Binding the strand edge of a DUF1616 protein

The edge of a beta strand presents backbone amides and carbonyls that a partner must pair with when it displaces their water. At this site on a DUF1616 domain-containing protein from unclassified Chloroflexota, a binder must also accommodate aromatic, aliphatic and charged side chains lying close together. All structures and binding effects described here are computed, and none is measured.

Target sequence: MGERFTEFYILGPQGKAEYYPGVLMVGQEGKVILGIVNREQEETSYRVEVEIAAEKVKLKVGDEERDTVEVELAPEEKWEREVGFVPQKVGKEQKVEFLLYKGVITEPYLKLHLWVDVE

Starting minibinder, 73 residues: MTKAEEDRKDSEEFVERAPKAPSMEVGFPTKEVAERFEKIIREILKERGLPISAEAGLQGSGGPIVLLEPIPQ

Co-folded model of the target and the binder:
């Protein structure tokens, strides 16, 4: 029985790092593949939120826009989904943060980010 | 498997995913566990000649983590 952990990662479209968005227009959807692997050795609930320049924004998953993405994963289960975000303001070097929450905690458990220039 | 063998196997899975990711973070229960995995992950990255950094740390109010990122070219 190994250690308990959660993996959280971003992949570019088609699962490749070199295709992630670097420049977007205001209102243009950026897309990444977001991944979670549950290695906590128990069924675990996760929530994901996105912030751009420290402001919460909606996530696009398929045809749906949501404030959060909630997923419950069995032990060893992997979740990978294309997630879209839409920048709201022009500006260079805007930080797009992906915030992962585990269970009922109210603080981010894991965080990842990308830098985008918004024109 | 022994604990060491399990840790190595898990670390190999992290390293296999890392080249496909601009950023990857693994959250661990304690700083000591994160540091142990950091060492193993770094060994595998060196063995495979991959230009990827692995750093254990604490991120703000988050817990202990290991962050894997491409080393800039």
């Amino acid at each position: 029985m190994g250690e308990r952990f959660t993996e959280f990662y971003i992949l570019g479209p088609q699962g490749k790092a070199e295709y992630y968005p670097g420049v977007l227009m205001v209102g243009q959807e950026g897309k990444v593949i977001l991944g979670i692997v549950n290695r906590e050795q128990e069924e675990t609930s996760y929530r994901v939120e996105v912030e751009i320049a420290a402001e919460k924004v909606k996530l696009k998953v398929g045809d749906e826009e949501r404030d959060t993405v909630e997923v419950e994963l069995a032990p060893e289960e992997k979740w990978e989904r294309e997630v879209g975000f839409v920048p709201q303001k022009v500006g260079k070097e805007q930080k797009v943060e992906f915030l992962l929450y585990k269970g009922v905690i109210t603080e981010p458990y894991l965080k990842l980010h990308l830098w985008v220039d918004v024109e | 498997m022994t604990k060491a063998e399990e840790d190595r196997k898990d670390s190999e899975e992290f390293v296999e995913r890392a080249p496909k990711a601009p950023s990857m973070e693994v959250g661990f229960p304690t700083k000591e566990v994160a540091e142990r995995f950091e060492k193993i992950i770094r060994e595998i990255l060196k063995e495979r000649g991959l230009p990827i950094s692995a750093e254990a740390g604490l991120q703000g109010s988050g817990g202990p983590i290991v962050l894997l990122e491409p080393i800039p070219q």

In the starting model, the binder's first strand pairs with target T6, F8 and I10, while its first helix lies over target F5, E7 and Y9. This design is the first incumbent. Each trial mutates the incumbent and is compared with it, and only an improvement is carried forward.

Trial 1 is F14K, and the predicted effect is strongly negative. Binder F14 packs from the first helix against target F5 and E7, whereas the lysine variant has no reliable pose. Lysine could in principle pair with that glutamate, but losing nonpolar cover beside the ring probably costs more.

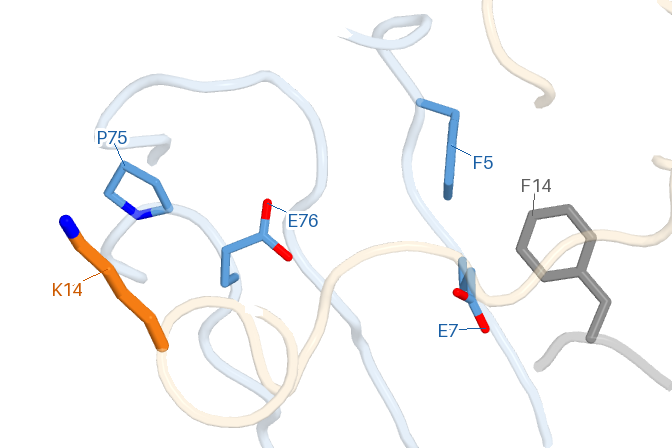
F14K laid onto the incumbent's pose, with the old side chain gray, the new one orange, and target F5, E7, P75 and E76 blue. Each close-up shows one of several predicted models, with close polar atoms joined by dashes; some don't hold up in repeat predictions, and the text doesn't count them.

G27L, in trial 2, also has a strongly negative predicted effect. This strand glycine hydrogen-bonds through its backbone to target T6 and Y109. With leucine the complex becomes uncertain, suggesting that so close an approach leaves little room for a side chain.

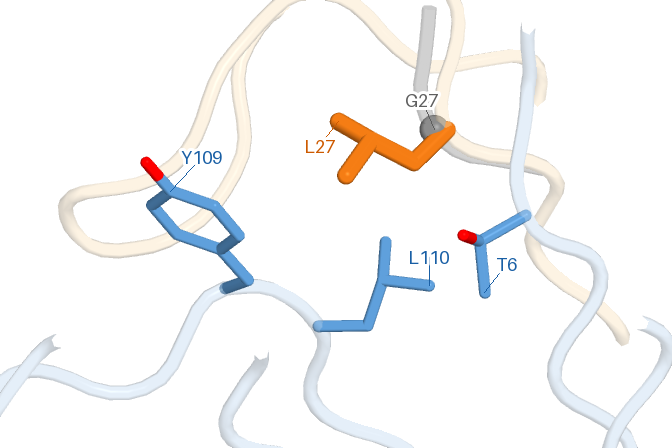
G27L beside target T6, Y109 and L110.

For P29S in trial 3, the predicted effect is negative. The loop proline only grazes target E3 and R4, yet the serine variant cannot be placed confidently. The contacts do not explain this, though proline may stiffen the loop.

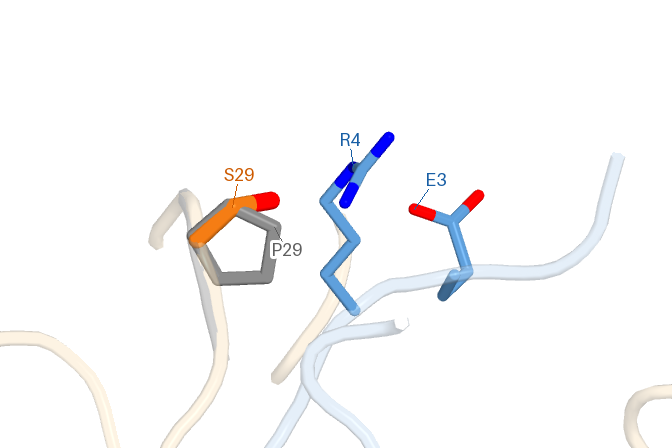
P29S with target E3 and R4.

Trial 4 makes F28W, with a negative predicted effect. Either ring rests on target F5 from the first strand, and binder D7 is no longer near the like charge of target E3. Neither observation explains the decline; perhaps the larger indole fits less comfortably.

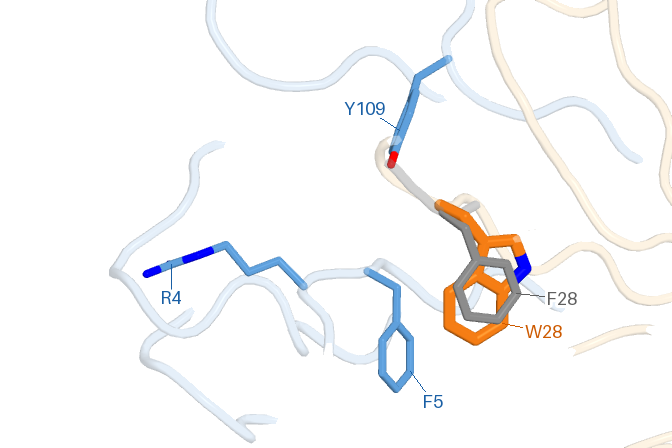
F28W among target R4, F5 and Y109.

The predicted effect of E25Q, trial 5, is about neutral. This strand position keeps its hydrogen bonds to the backbones of target F8 and K111, while its packing shifts from target L110 to L112. The charge seems dispensable, but the incumbent keeps its glutamate.

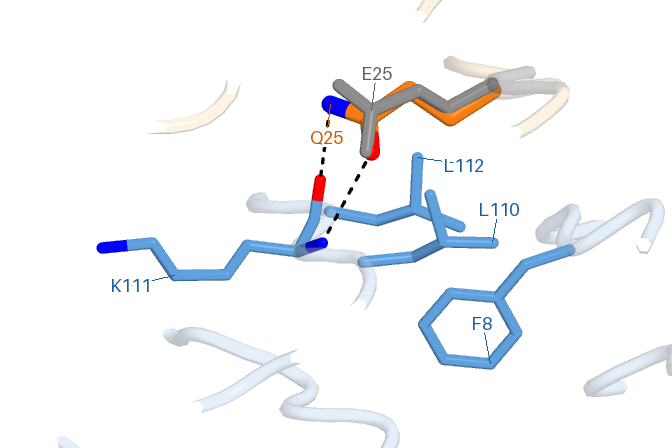
E25Q with target F8, L110, K111 and L112.

In trial 6, D10E has a negative predicted effect. The helix aspartate touches target F5 and forms a salt bridge with target R39, while glutamate yields no dependable pose. Since the charge is unchanged, the extra methylene may misplace the carboxylate.

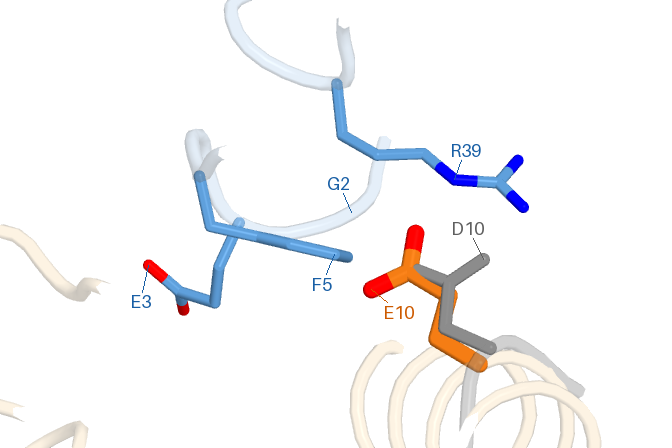
D10E near target G2, E3, F5 and R39.

Trial 7 introduces A21L, whose predicted effect is negative. The loop alanine brushes target I10, L11 and A17. Leucine packs against target Y9 and L11, but binder S23 loses its backbone hydrogen bond to target I10. The added bulk appears to come at the expense of strand pairing.

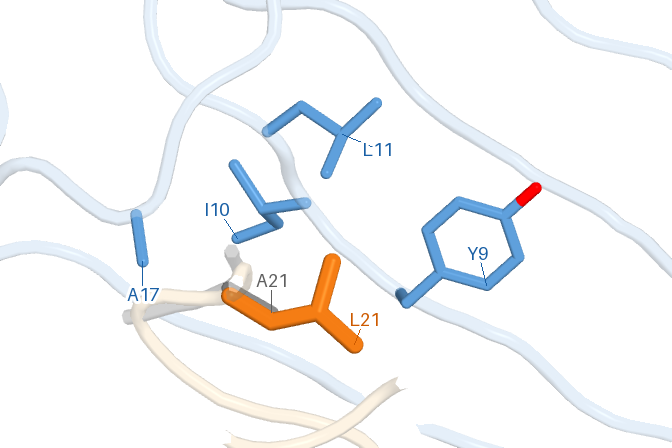
A21L beside target Y9, I10, L11 and A17.

Trial 8 introduces P22I, and its predicted effect is strongly positive. Proline, at the start of the first strand, contacts target I10, Y20 and L114 but has no amide hydrogen to donate. Isoleucine makes a backbone hydrogen bond with target I10 and packs against target I10, L11, G12 and Y20. Extended strand pairing is the likely benefit. Elsewhere, binder Q59 gains a hydrogen bond to the target K111 backbone, and binder E13 exchanges one acidic neighbour, target E7, for another, E76. This variant becomes the incumbent.

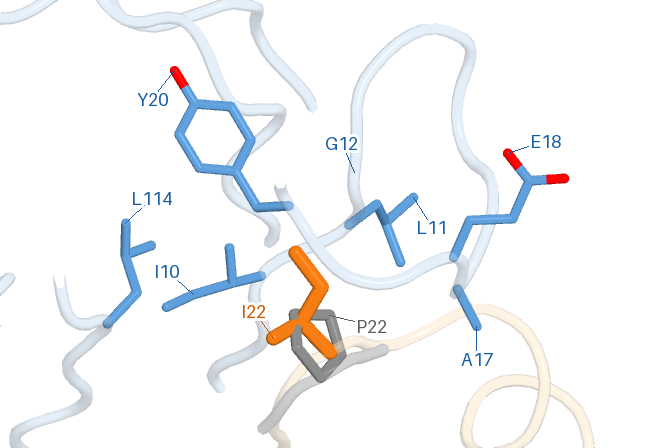
P22I with target I10, L11, G12, Y20 and L114.

With Q59W, trial 9, the predicted effect is strongly negative. From the second strand, glutamine lies against target L110 and K111 and bonds to the latter's backbone. Tryptophan leaves the docking unresolved, plausibly because a bulky ring cannot reproduce that fit.

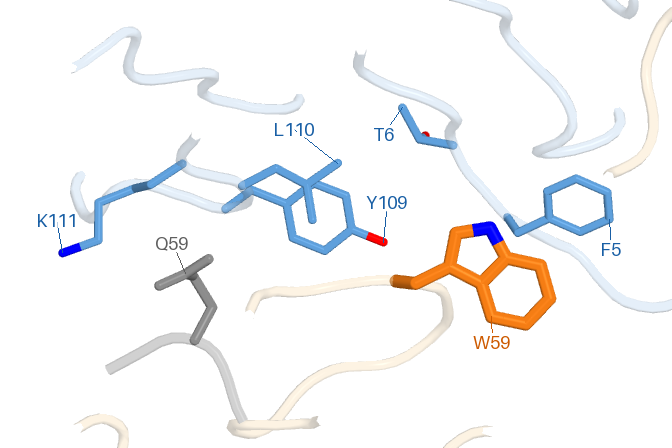
Q59W laid onto the incumbent's pose near target Y109, L110 and K111.

M24I has a strongly negative predicted effect in trial 10. Methionine lies across target E7 and Y9 from the middle of the paired strand, and no convincing pose survives its replacement. Isoleucine generally suits strands, but may lack the reach needed here.

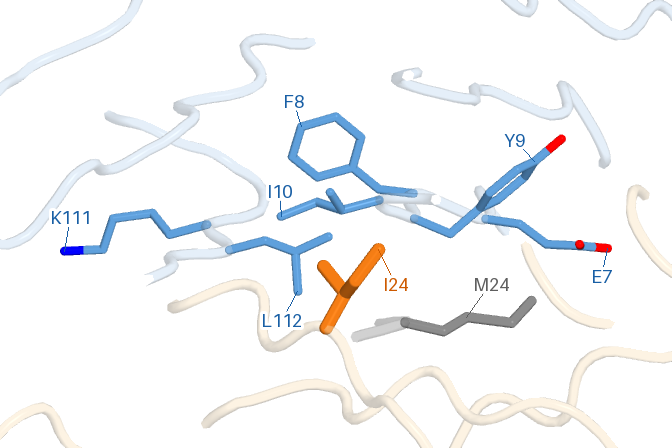
M24I overlaid on the incumbent's pose beside target E7, F8 and Y9.

Trial 11 combines E6R+S23Q, for a positive predicted effect. In the first helix, glutamate touched target M1 and hydrogen-bonded to the target G2 backbone; arginine packs against both. In the strand, glutamine keeps serine's backbone bond to target I10 and reaches further, contacting target L112 and bonding to the target H113 backbone. Binder S61 now meets target E107, while binder E25 loses contact with target L112 and binder Q59 loses its hydrogen bond. The glutamine's reach is an attractive explanation, but neither mutation is tested alone. Both enter the incumbent.

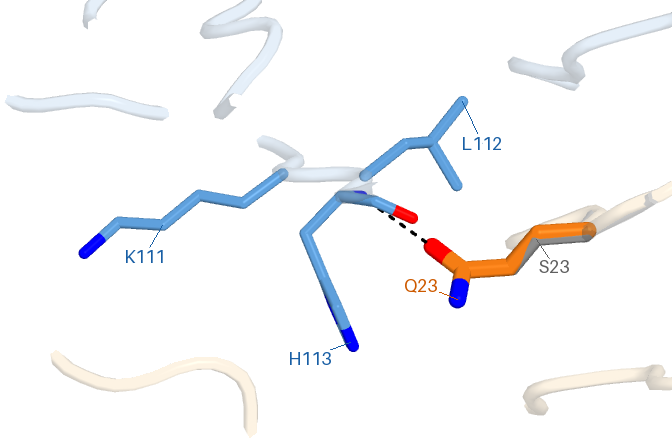
S23Q with target K111, L112 and H113.

S61N, in trial 12, has an essentially neutral predicted effect. The loop serine already touches target E107, and asparagine adds a hydrogen bond to it, while binder Q59 loses contact with target L110. These changes may cancel, and serine stays.

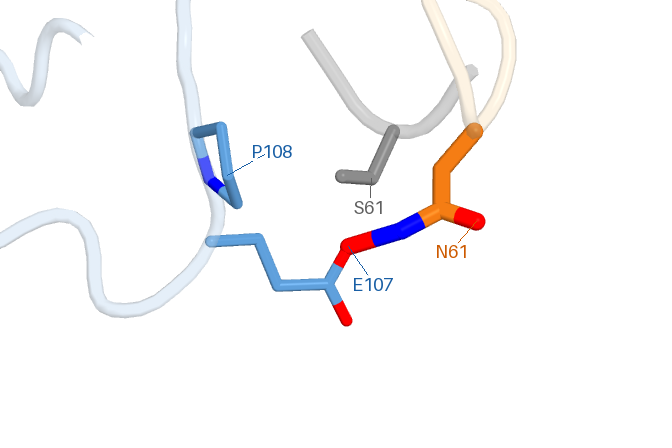
S61N beside target E107 and P108.

Trial 13 is M24L, with a strongly negative predicted effect. Methionine's packing on target E7 and Y9 again gives way to an uncertain complex. Since both branched replacements fare badly, the long, flexible shape probably matters beyond hydrophobicity.

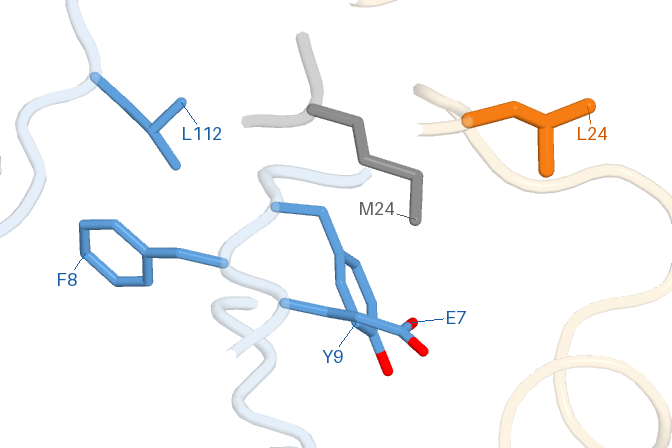
M24L laid onto the incumbent's pose with target E7, F8, Y9 and L112.

For F28I+G62M in trial 14, the predicted effect is strongly negative. Binder F28 rests on target F5, and G62, in the binder's third strand, scarcely reaches target P108 and Y109. The double mutant has no trustworthy pose. Loss of the ring, crowding at the glycine, or both could be responsible.

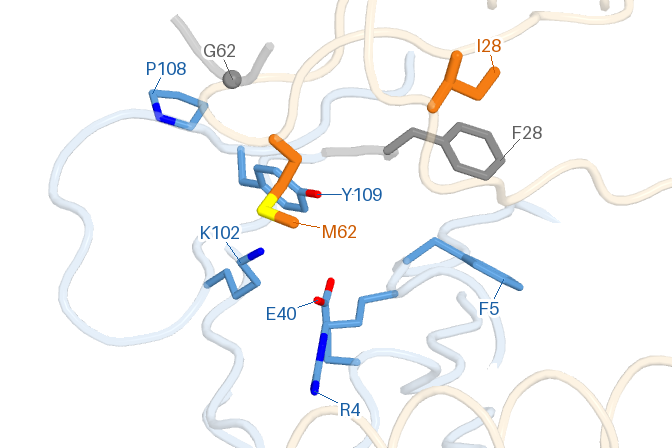
F28I+G62M overlaid on the incumbent's pose near target F5, P108 and Y109.

Trial 15 pairs R6Q+Q59R, and the predicted effect is strongly negative. In the incumbent, R6 contacts target M1 and G2, and Q59 contacts target L110 and K111; the variant cannot be docked reliably. Arginine beside that lysine might be repelled, although the two mutations cannot be separated.

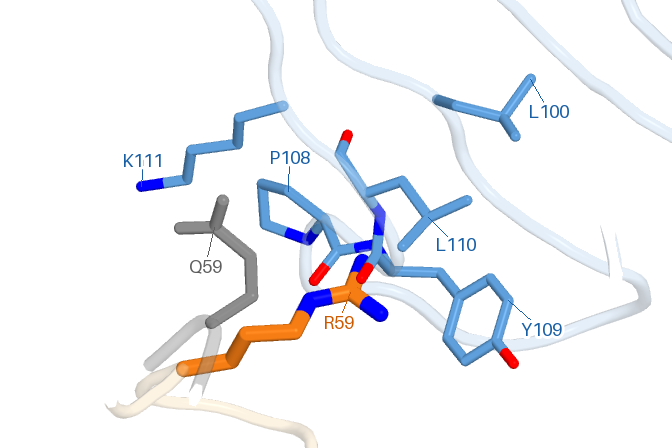
Q59R laid onto the incumbent's pose beside target Y109, L110 and K111.

The predicted effect of F14S, trial 16, is strongly negative. The ring covering target F5 and E7 is gone, and the binder's placement becomes doubtful. Small, polar serine presumably cannot fill that space.

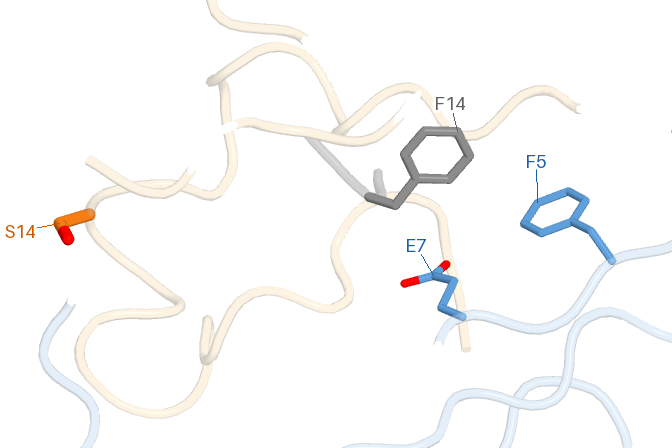
F14S overlaid on the incumbent's pose with target F5 and E7.

The predicted effect of F14I, trial 17, is positive. Isoleucine preserves the packing on target F5 and E7, binder R17 gains contact with target V37, and binder Q59 loses contact with target L110. Taken with lysine and serine, this suggests a need for nonpolar bulk that an aliphatic chain can satisfy. F14I joins the incumbent.

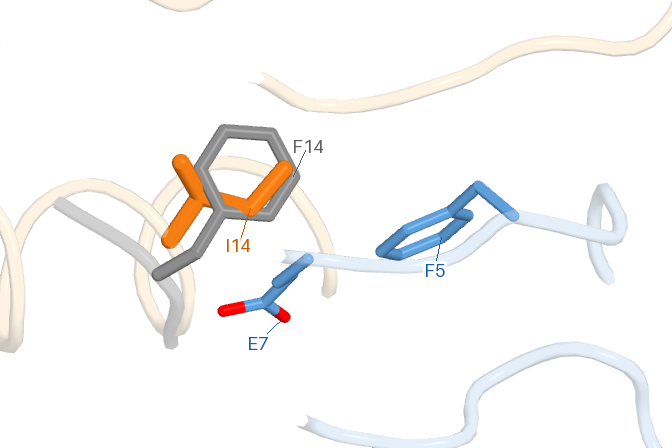
F14I with target F5 and E7.

Trial 18 makes I14A+R17Q, with a strongly negative predicted effect. Alanine loses the packing on target F5 and E7 and holds no steady contact. Glutamine still touches target Y9 but lacks arginine's salt bridge to target E7 and contact with target V37. New contacts from binder I22, Q59 and S61 to target L114, K111 and E107, respectively, do not compensate. Either helix mutation could account for the loss.

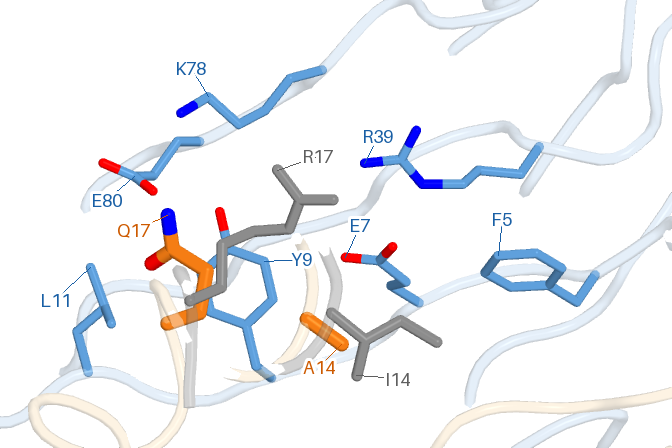
I14A+R17Q among target F5, E7, Y9 and R39.

The best design overall is that of trial 17, carrying E6R+F14I+P22I+S23Q. Relative to the start, the predicted effect is strongly positive, and the interface is modelled with confidence.

Final sequence: MTKAERDRKDSEEIVERAPKAIQMEVGFPTKEVAERFEKIIREILKERGLPISAEAGLQGSGGPIVLLEPIPQ

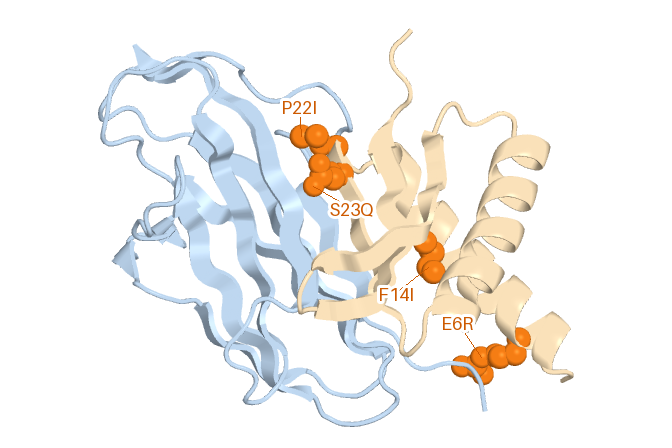
The final complex, with the target pale blue, the binder pale orange, and side chains that differ from the start as orange spheres.

The predictions favor a binder whose strand, from position 22 to 27, pairs with the backbone of target T6, F8 and I10. Along it, they prefer a nonpolar residue with a free backbone amide at 22, flexible methionine at 24 and glycine at 27, followed by phenylalanine at 28 and proline at 29. Binder position 25 accepts glutamate or glutamine, and 61 accepts serine or asparagine.

On the binder's helix, the favored arrangement has a short acid at 10 facing target R39 and a substantial hydrophobe at 14 over target F5, with isoleucine the best tried. It also has arginine at 17 facing target E7, and binder R6 together with Q23 on the strand, though the evidence for these comes only from paired mutations. The predictions argue against polar residues at binder position 14, branched replacements at 24, and added bulk at 21, 27 or 59, even where a larger side chain promises more contact.